Mutations in a minibinder against a Chaetomium Ecp2-like protein

The site considered here mixes aromatic and aliphatic side chains with amides and charged groups, on a surface made mostly of loops and strands. A binder has to cover the nonpolar patches while giving suitable partners to the polar groups between them. The target is an Ecp2 effector protein-like domain-containing protein from Chaetomium, and the sequence shown may be a single domain of it. All structures and binding outcomes below come from computation, and none has been measured.

Target sequence: MKASVLSKVAIATTWRFATATSAPLASEKREYNLCGDSTFVDESTGGSPLASDCEQLWRNNNQYPYHQLTLGVERPLVTWGTCAFSATAVVTPYLDGIWWTNIGDEDITDLVRDSISKFTRDGKVGARGTAECYDDTAIDWRIHHT

Starting binder: NEKEELKKEYKKEIIIKAEIVQELMELHVENEEDEEKQKLYSKLIDEYIQEIKDTKKKYHKLLQ

Predicted starting complex, target first:
Amino acid sequence: MKASVLSKVAIATTWRFATATSAPLASEKREYNLCGDSTFVDESTGGSPLASDCEQLWRNNNQYPYHQLTLGVERPLVTWGTCAFSATAVVTPYLDGIWWTNIGDEDITDLVRDSISKFTRDGKVGARGTAECYDDTAIDWRIHHT
Amino acid sequence: NEKEELKKEYKKEIIIKAEIVQELMELHVENEEDEEKQKLYSKLIDEYIQEIKDTKKKYHKLLQ
């Protein structure tokens, strides 16, 4: 369904903002946190990316507020140096039709930062997991060498 | 069978609201320079995501 959000959206909330904010508020970039709890599996090896590159990856993760994921298609979403974060949407059998989901930039930041904290070994880190997202779709993600 | 109809309704709610969230995110990105629209769309996104989460809990209770 691609009907205008304004035609379907909670019509009442628009009035509150229109009447409450007569002057512009200071702008703040929204961080997208679209997925919830994740599993974490340690995959650190000698072939894993440098933890310092993965730290730069999450610290500089500000190019795209979210990434749309197609079911069953893994792709790298963010890279820095030796470090890549890749993800795919996982099929959910109880939702009809083709389903797309989104992972937010804050989700990626949290997953990479937490993986570094949990699994760094000899200056390298590798990880994978599954997270549940806002639309009852799950994602499989991993941190790996570019 | 009311249970099965309720499951169907919760699934429809989740799908519809997820599509609304997608549209709101597109609007949020498209209106990057409009501070009032940024706040509005961000709040609406949060509200719809919370409604989806609430409906998800009801749906999963029905599966048990």

The binder has 64 residues and meets the target with two helices. Helix 1 runs past the target's Tyr94, Leu95, Tyr134, Asn102, Tyr66 and Tyr32, while helix 2 reaches the target's Arg30, Tyr134, Asp136 and Tyr94. Each mutant carries one new mutation in the binder and is compared with the parent, meaning the best design up to that point.

1. E19Y improves predicted affinity for the target. Binder Glu19, in helix 1, lies against the target's Met1, whereas the tyrosine rests on Trp100 in a target strand. The binder shifts, and its Gln22 gains a hydrogen bond to target Gln68. An aromatic ring is plausibly a better neighbour for tryptophan than a carboxylate is, although the repositioning may also contribute. This mutant becomes the parent.

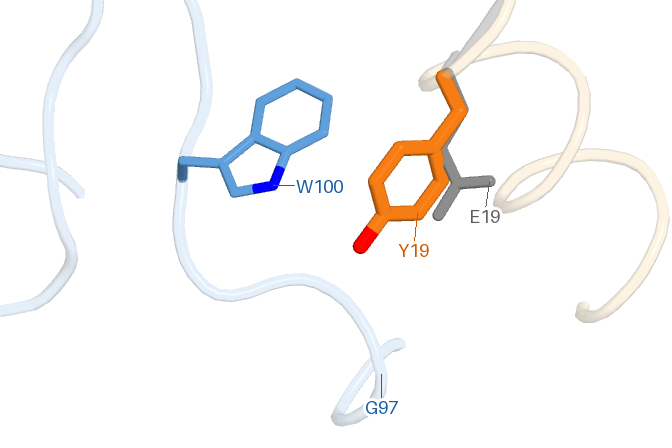
E19Y near target Gly97 and Trp100, with the earlier binder laid onto the new pose; in close-ups the old side chain is gray, the new one orange and target residues blue. In every panel, a dashed line is a polar contact in that particular model; a bond that most other predictions lack is treated as absent in the text.

2. For M25F, the predicted consequence for complex formation is a large loss. Binder Met25, in helix 1, sits among the target's Tyr32, Leu34, Tyr66 and Asn102, and with phenylalanine there the complex cannot be placed reliably. A flexible, unbranched methionine can adapt to such surroundings, which a wide, rigid ring probably cannot. The parent keeps Met25.

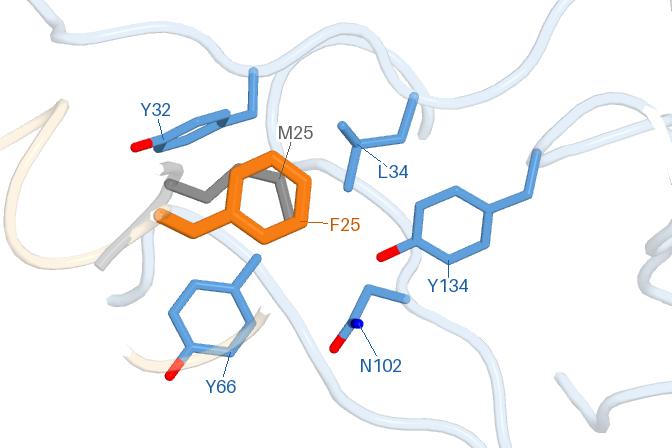
M25F with target Tyr32, Leu34, Tyr66, Asn102 and Tyr134.

3. Following K56E, the binder is predicted to bind much more weakly. Binder Lys56, in helix 2, forms salt bridges with the target's Glu132 and Asp136. The mutant has no dependable binding geometry. Reversing the charge presumably turns attraction to these carboxylates into repulsion, and the mutation is dropped.

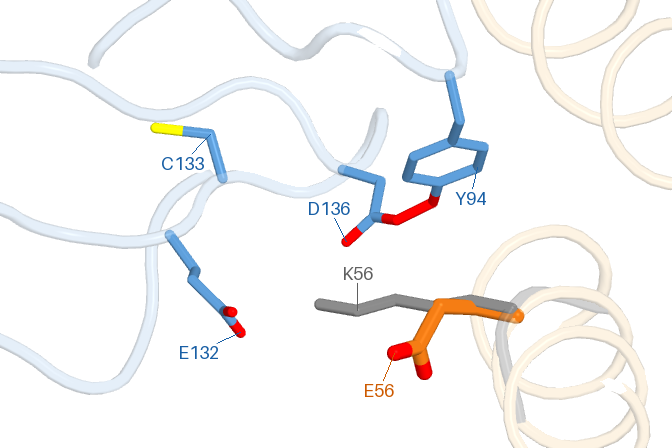
K56E laid onto the parent's pose, with target Tyr94, Glu132, Cys133 and Asp136.

4. Q22I greatly weakens predicted affinity. Binder Gln22, in helix 1, hydrogen-bonds to the target's Gln68 and Asn102 and lies against Trp100. With isoleucine, the model finds no convincing arrangement of the complex. A hydrocarbon side chain cannot pair with the target's amides, which is a likely cause of the loss. Gln22 is retained.

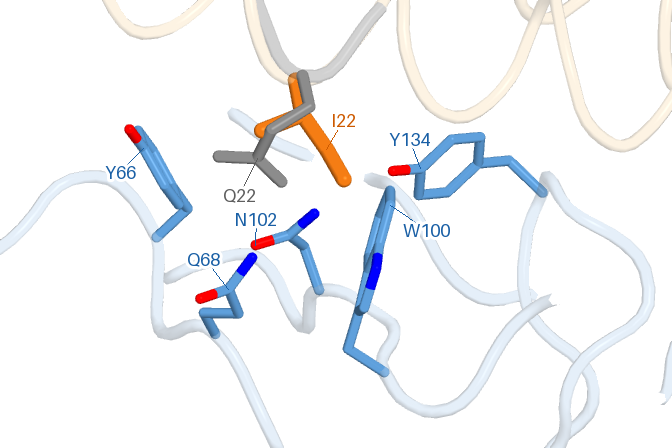
Q22I laid onto the parent's pose, with target Tyr66, Gln68, Trp100, Asn102 and Tyr134.

5. M25Y brings a large loss in modelled complex formation. The contacts of binder Met25 with target Tyr32, Leu34, Tyr66 and Asn102 again give way to an unresolved binding mode. Adding a hydroxyl does not rescue the ring, which suggests that the trouble with both aromatic replacements is their shape and bulk. The parent is unchanged.

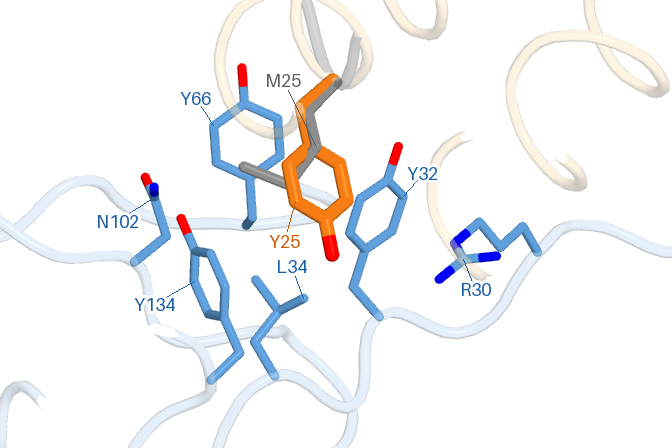
M25Y laid onto the parent's pose, with target Arg30, Tyr32, Leu34, Tyr66, Asn102 and Tyr134.

6. Following Y59F, the binder is expected to bind about as strongly as before. Binder residue 59, in helix 2, rests against target Tyr94 with either ring, although the pose moves. The hydroxyl therefore appears to add little to this aromatic contact. With no clear gain, Tyr59 stays.

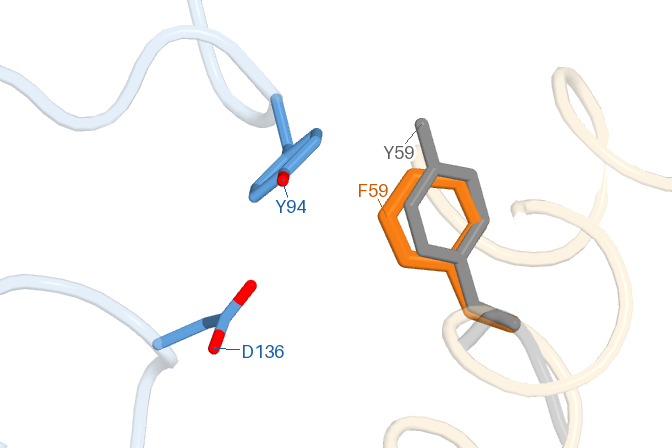
Y59F near target Tyr94 and Asp136, with the parent laid onto the new pose.

7. I14M leaves predicted affinity essentially as it is. Both isoleucine and methionine at this helix 1 position contact Leu95 in a target loop, with some movement of the binder. The contact seems to accept a branched or an unbranched nonpolar side chain. The mutation is not carried forward.

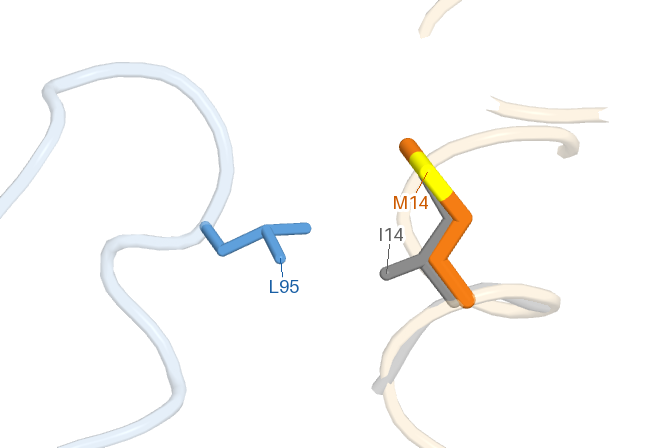
I14M near target Leu95, with the parent laid onto the new pose.

8. For E26Q, the computed effect on complex formation is a loss. Binder residue 26, in helix 1, only grazes target Tyr66 as either acid or amide, so its own contacts do not explain the result. Elsewhere, binder Gln22 loses its hydrogen bond to target Asn102, and binder Glu35 comes close to the like-charged target Glu28. These indirect changes may account for the decline. Glu26 is kept.

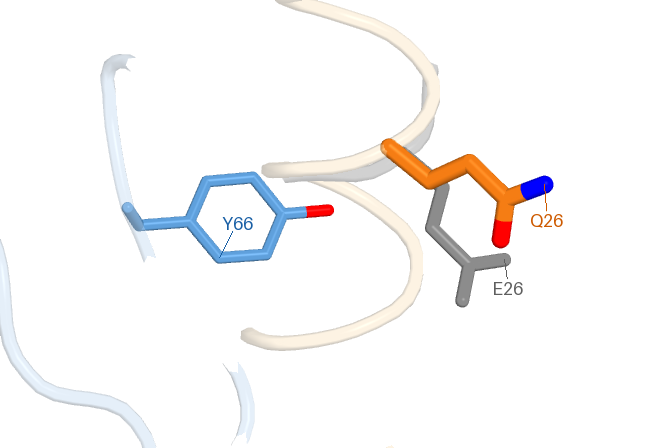
E26Q with target Tyr66.

9. Following V21F, the binder is predicted to bind more weakly. Phenylalanine contacts target Tyr134 from helix 1, as valine does, but the binder is displaced. Binder Lys11 loses contact with target Tyr94, binder Gln22 leaves target Trp100, and binder Ser42 gives up a hydrogen bond to target Arg30. The larger ring apparently fits only at a cost to distant parts of the interface, and Val21 remains.

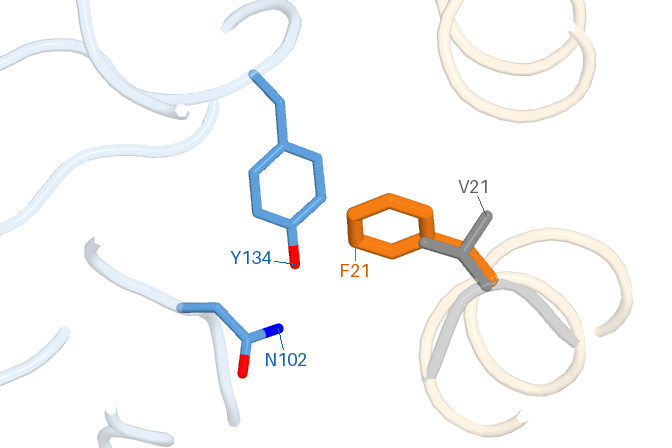
V21F near target Asn102 and Tyr134, with the parent laid onto the new pose.

10. Q22M weakens predicted affinity. The hydrogen bonds from binder Gln22 to target Gln68 and Asn102 disappear, along with its contact with Trp100, and methionine merely brushes Asn102. The pose changes, and binder Lys11 no longer lies against target Tyr94. Methionine has roughly the reach of glutamine but no amide; its flexibility may explain why it costs less than isoleucine. The mutant is set aside.

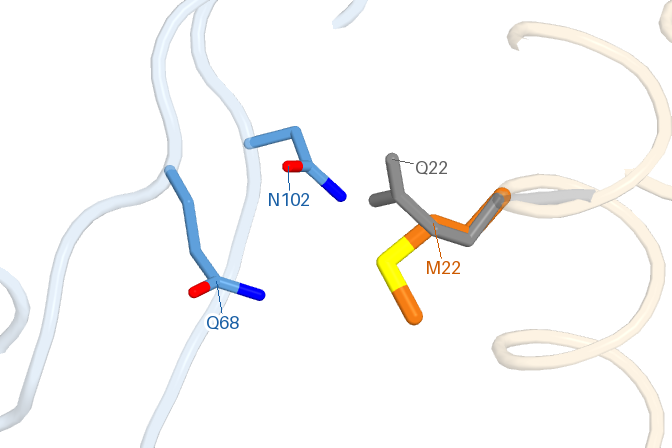
Q22M near target Gln68 and Asn102, with the parent laid onto the new pose.

11. K11F results in a loss in modelled complex formation. Binder Lys11, in helix 1, lies along the target's Tyr94 and Leu95, whereas phenylalanine makes only glancing contact with Tyr94 and Asp96 in a shifted pose. The long, flexible lysine chain seems to follow this loop better than a ring does, despite being less hydrophobic. Lys11 is retained.

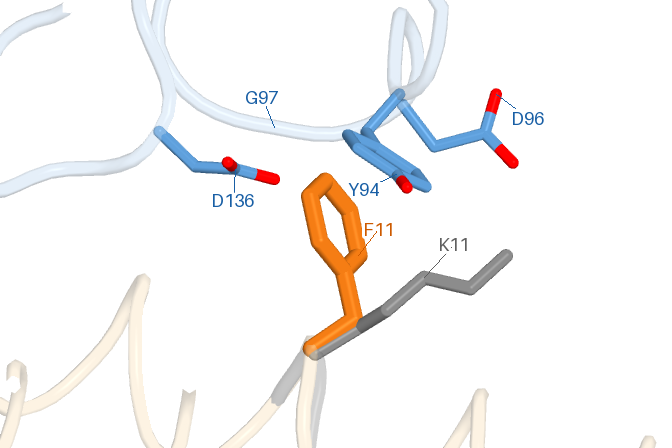
K11F near target Tyr94, Asp96, Gly97 and Asp136, with the parent laid onto the new pose.

12. Following I52V, the binder is predicted to bind more strongly. Binder residue 52, in helix 2, lies against target Tyr134 both before and after, so the contacts offer no clear explanation. Valine is shorter by a methylene group and may sit more easily beside the ring. This mutant, carrying E19Y and I52V, becomes the parent.

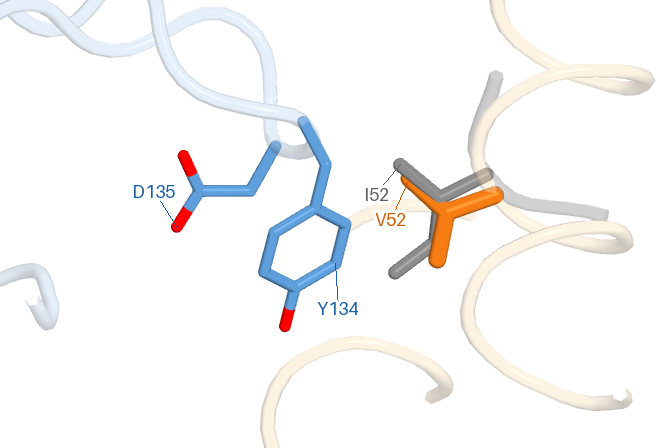
I52V with target Tyr134 and Asp135.

13. Q22V sharply weakens predicted affinity. In the current parent, binder Gln22 hydrogen-bonds to target Asn102; valine instead lies against target Trp100, and the binder moves. That nonpolar contact does not appear to compensate for the amide. Isoleucine, methionine and valine all lack the amide, and the heavier losses with isoleucine and valine suggest that branching near the backbone adds a further penalty. Gln22 stays.

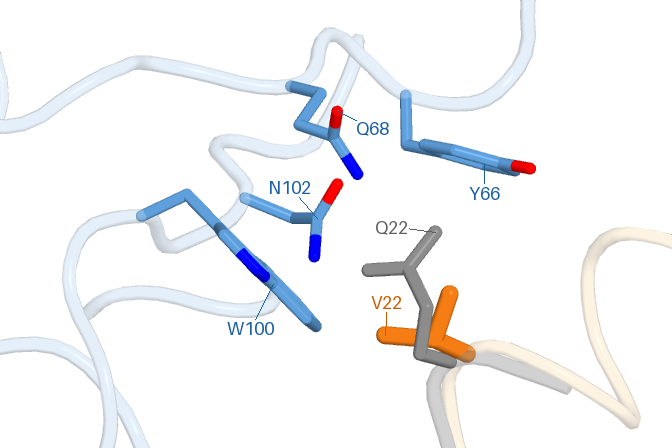
Q22V with target Tyr66, Gln68, Trp100 and Asn102.

14. For K56H, the predicted consequence for complex formation is a large loss. Binder Lys56 in this parent forms a salt bridge with target Asp136 and a hydrogen bond to the backbone of target Tyr134. The histidine mutant yields no trustworthy model of the complex. Histidine is shorter and mostly uncharged at neutral pH, so merely avoiding a negative charge seems insufficient here. The mutation is discarded.

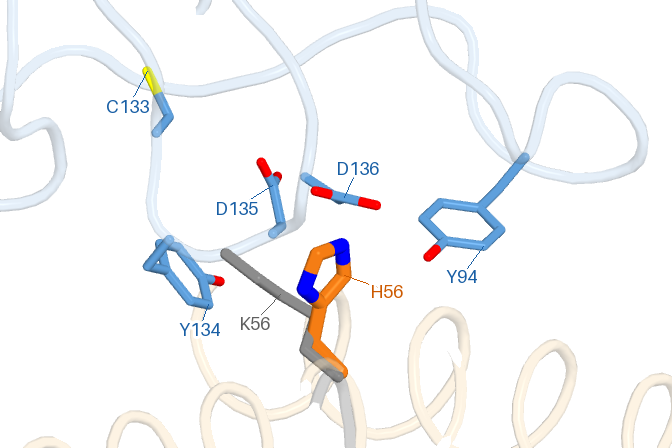
K56H laid onto the parent's pose, with target Tyr94, Cys133, Tyr134, Asp135 and Asp136.

15. Following K56D, the binder is expected to bind far more weakly, and its placement on the target is again uncertain. Aspartate can replace neither the salt bridge to target Asp136 nor the hydrogen bond donated to the Tyr134 backbone. Together with the glutamate and histidine mutants, this points to a need for a positive charge on a long side chain. Lys56 is kept.

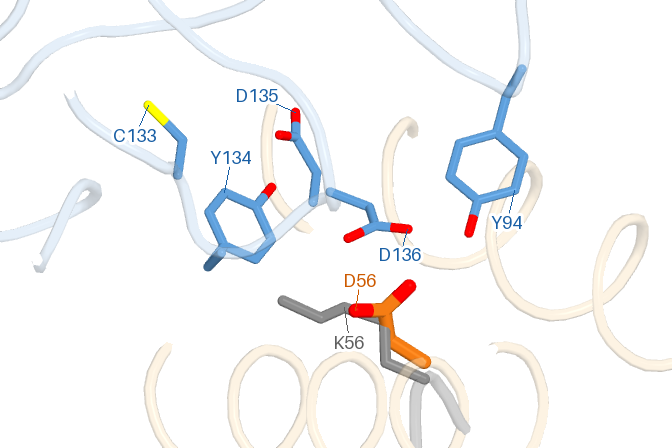
K56D laid onto the parent's pose, with target Tyr94, Cys133, Tyr134, Asp135 and Asp136.

16. A18R greatly improves predicted affinity. Binder Ala18, in helix 1, scarcely reaches the target's Ile98, Tyr134 and Asp135. Arginine lies against Ile98, Trp100 and Asp135, hydrogen-bonds to the Trp100 backbone and forms a salt bridge with Asp135. As the pose adjusts, binder Ile14 gains contact with target Leu95, binder Gln22 hydrogen-bonds to target Trp100, and binder Val52 meets target Asp135. Arginine probably suits this underfilled space because its aliphatic stem covers nonpolar surface while its charged tip finds polar partners. This mutant becomes the parent.

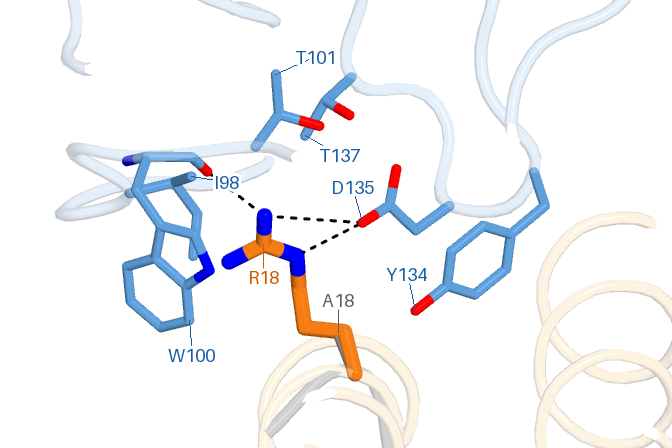
A18R near target Ile98, Trp100, Thr101, Tyr134, Asp135 and Thr137, with the parent laid onto the new pose.

17. E30D makes no appreciable difference to modelled complex formation. Neither glutamate nor aspartate at this helix 1 position has a persistent contact with the target, although the pose shifts. Shortening an acidic side chain that lacks a partner would be expected to matter little. The parent is retained.

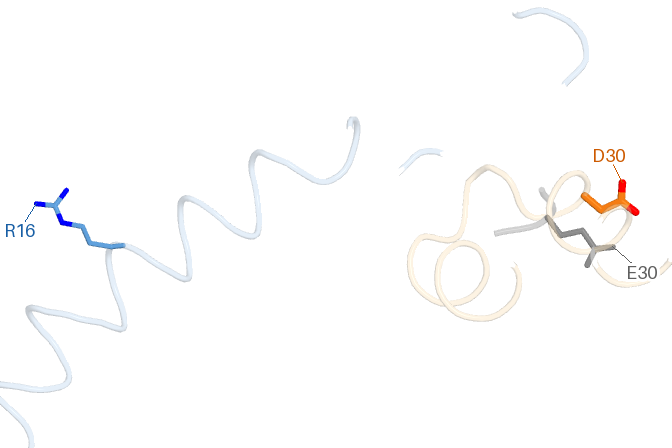
E30D with target Arg16.

The best design overall is mutant 16, which combines A18R, E19Y and I52V. It is predicted to bind far better than the starting binder, and its interface is modelled with confidence.

Final binder: NEKEELKKEYKKEIIIKRYIVQELMELHVENEEDEEKQKLYSKLIDEYIQEVKDTKKKYHKLLQ

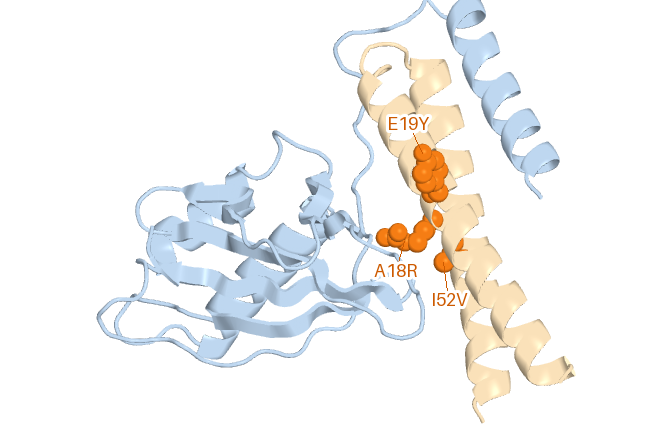
The final complex, with the target in pale blue, the binder in pale orange and the side chains that differ from the start as orange spheres.

The predictions favor long, positively charged side chains facing the target's acidic residues: binder Arg18 at Asp135 and binder Lys56 at Asp136, each also hydrogen-bonding to the target backbone. They favor an amide at binder position 22 to pair with target Asn102 and Trp100, an aromatic ring at position 19 against Trp100, and flexible methionine at position 25 among target Tyr32, Leu34, Tyr66 and Asn102. Beside target Tyr134, compact valines at binder positions 21 and 52 fare better than the larger residues compared with them. Along the target's Tyr94 and Leu95, binder position 11 prefers lysine to phenylalanine, while position 14 accepts isoleucine or methionine and position 59 accepts tyrosine or phenylalanine. Binder His28, Ser42 and Asp46 make polar contacts with target Tyr32 or Arg30, but their importance is untested.

The predictions disfavor acids or histidine at binder position 56, nonpolar replacements at 22, and aromatic rings at 11, 21 and 25. They also favor glutamate over glutamine at position 26, for reasons that appear indirect. Overall, the modelled site favors side chains that match its local charge and shape over simple additions of hydrophobic bulk.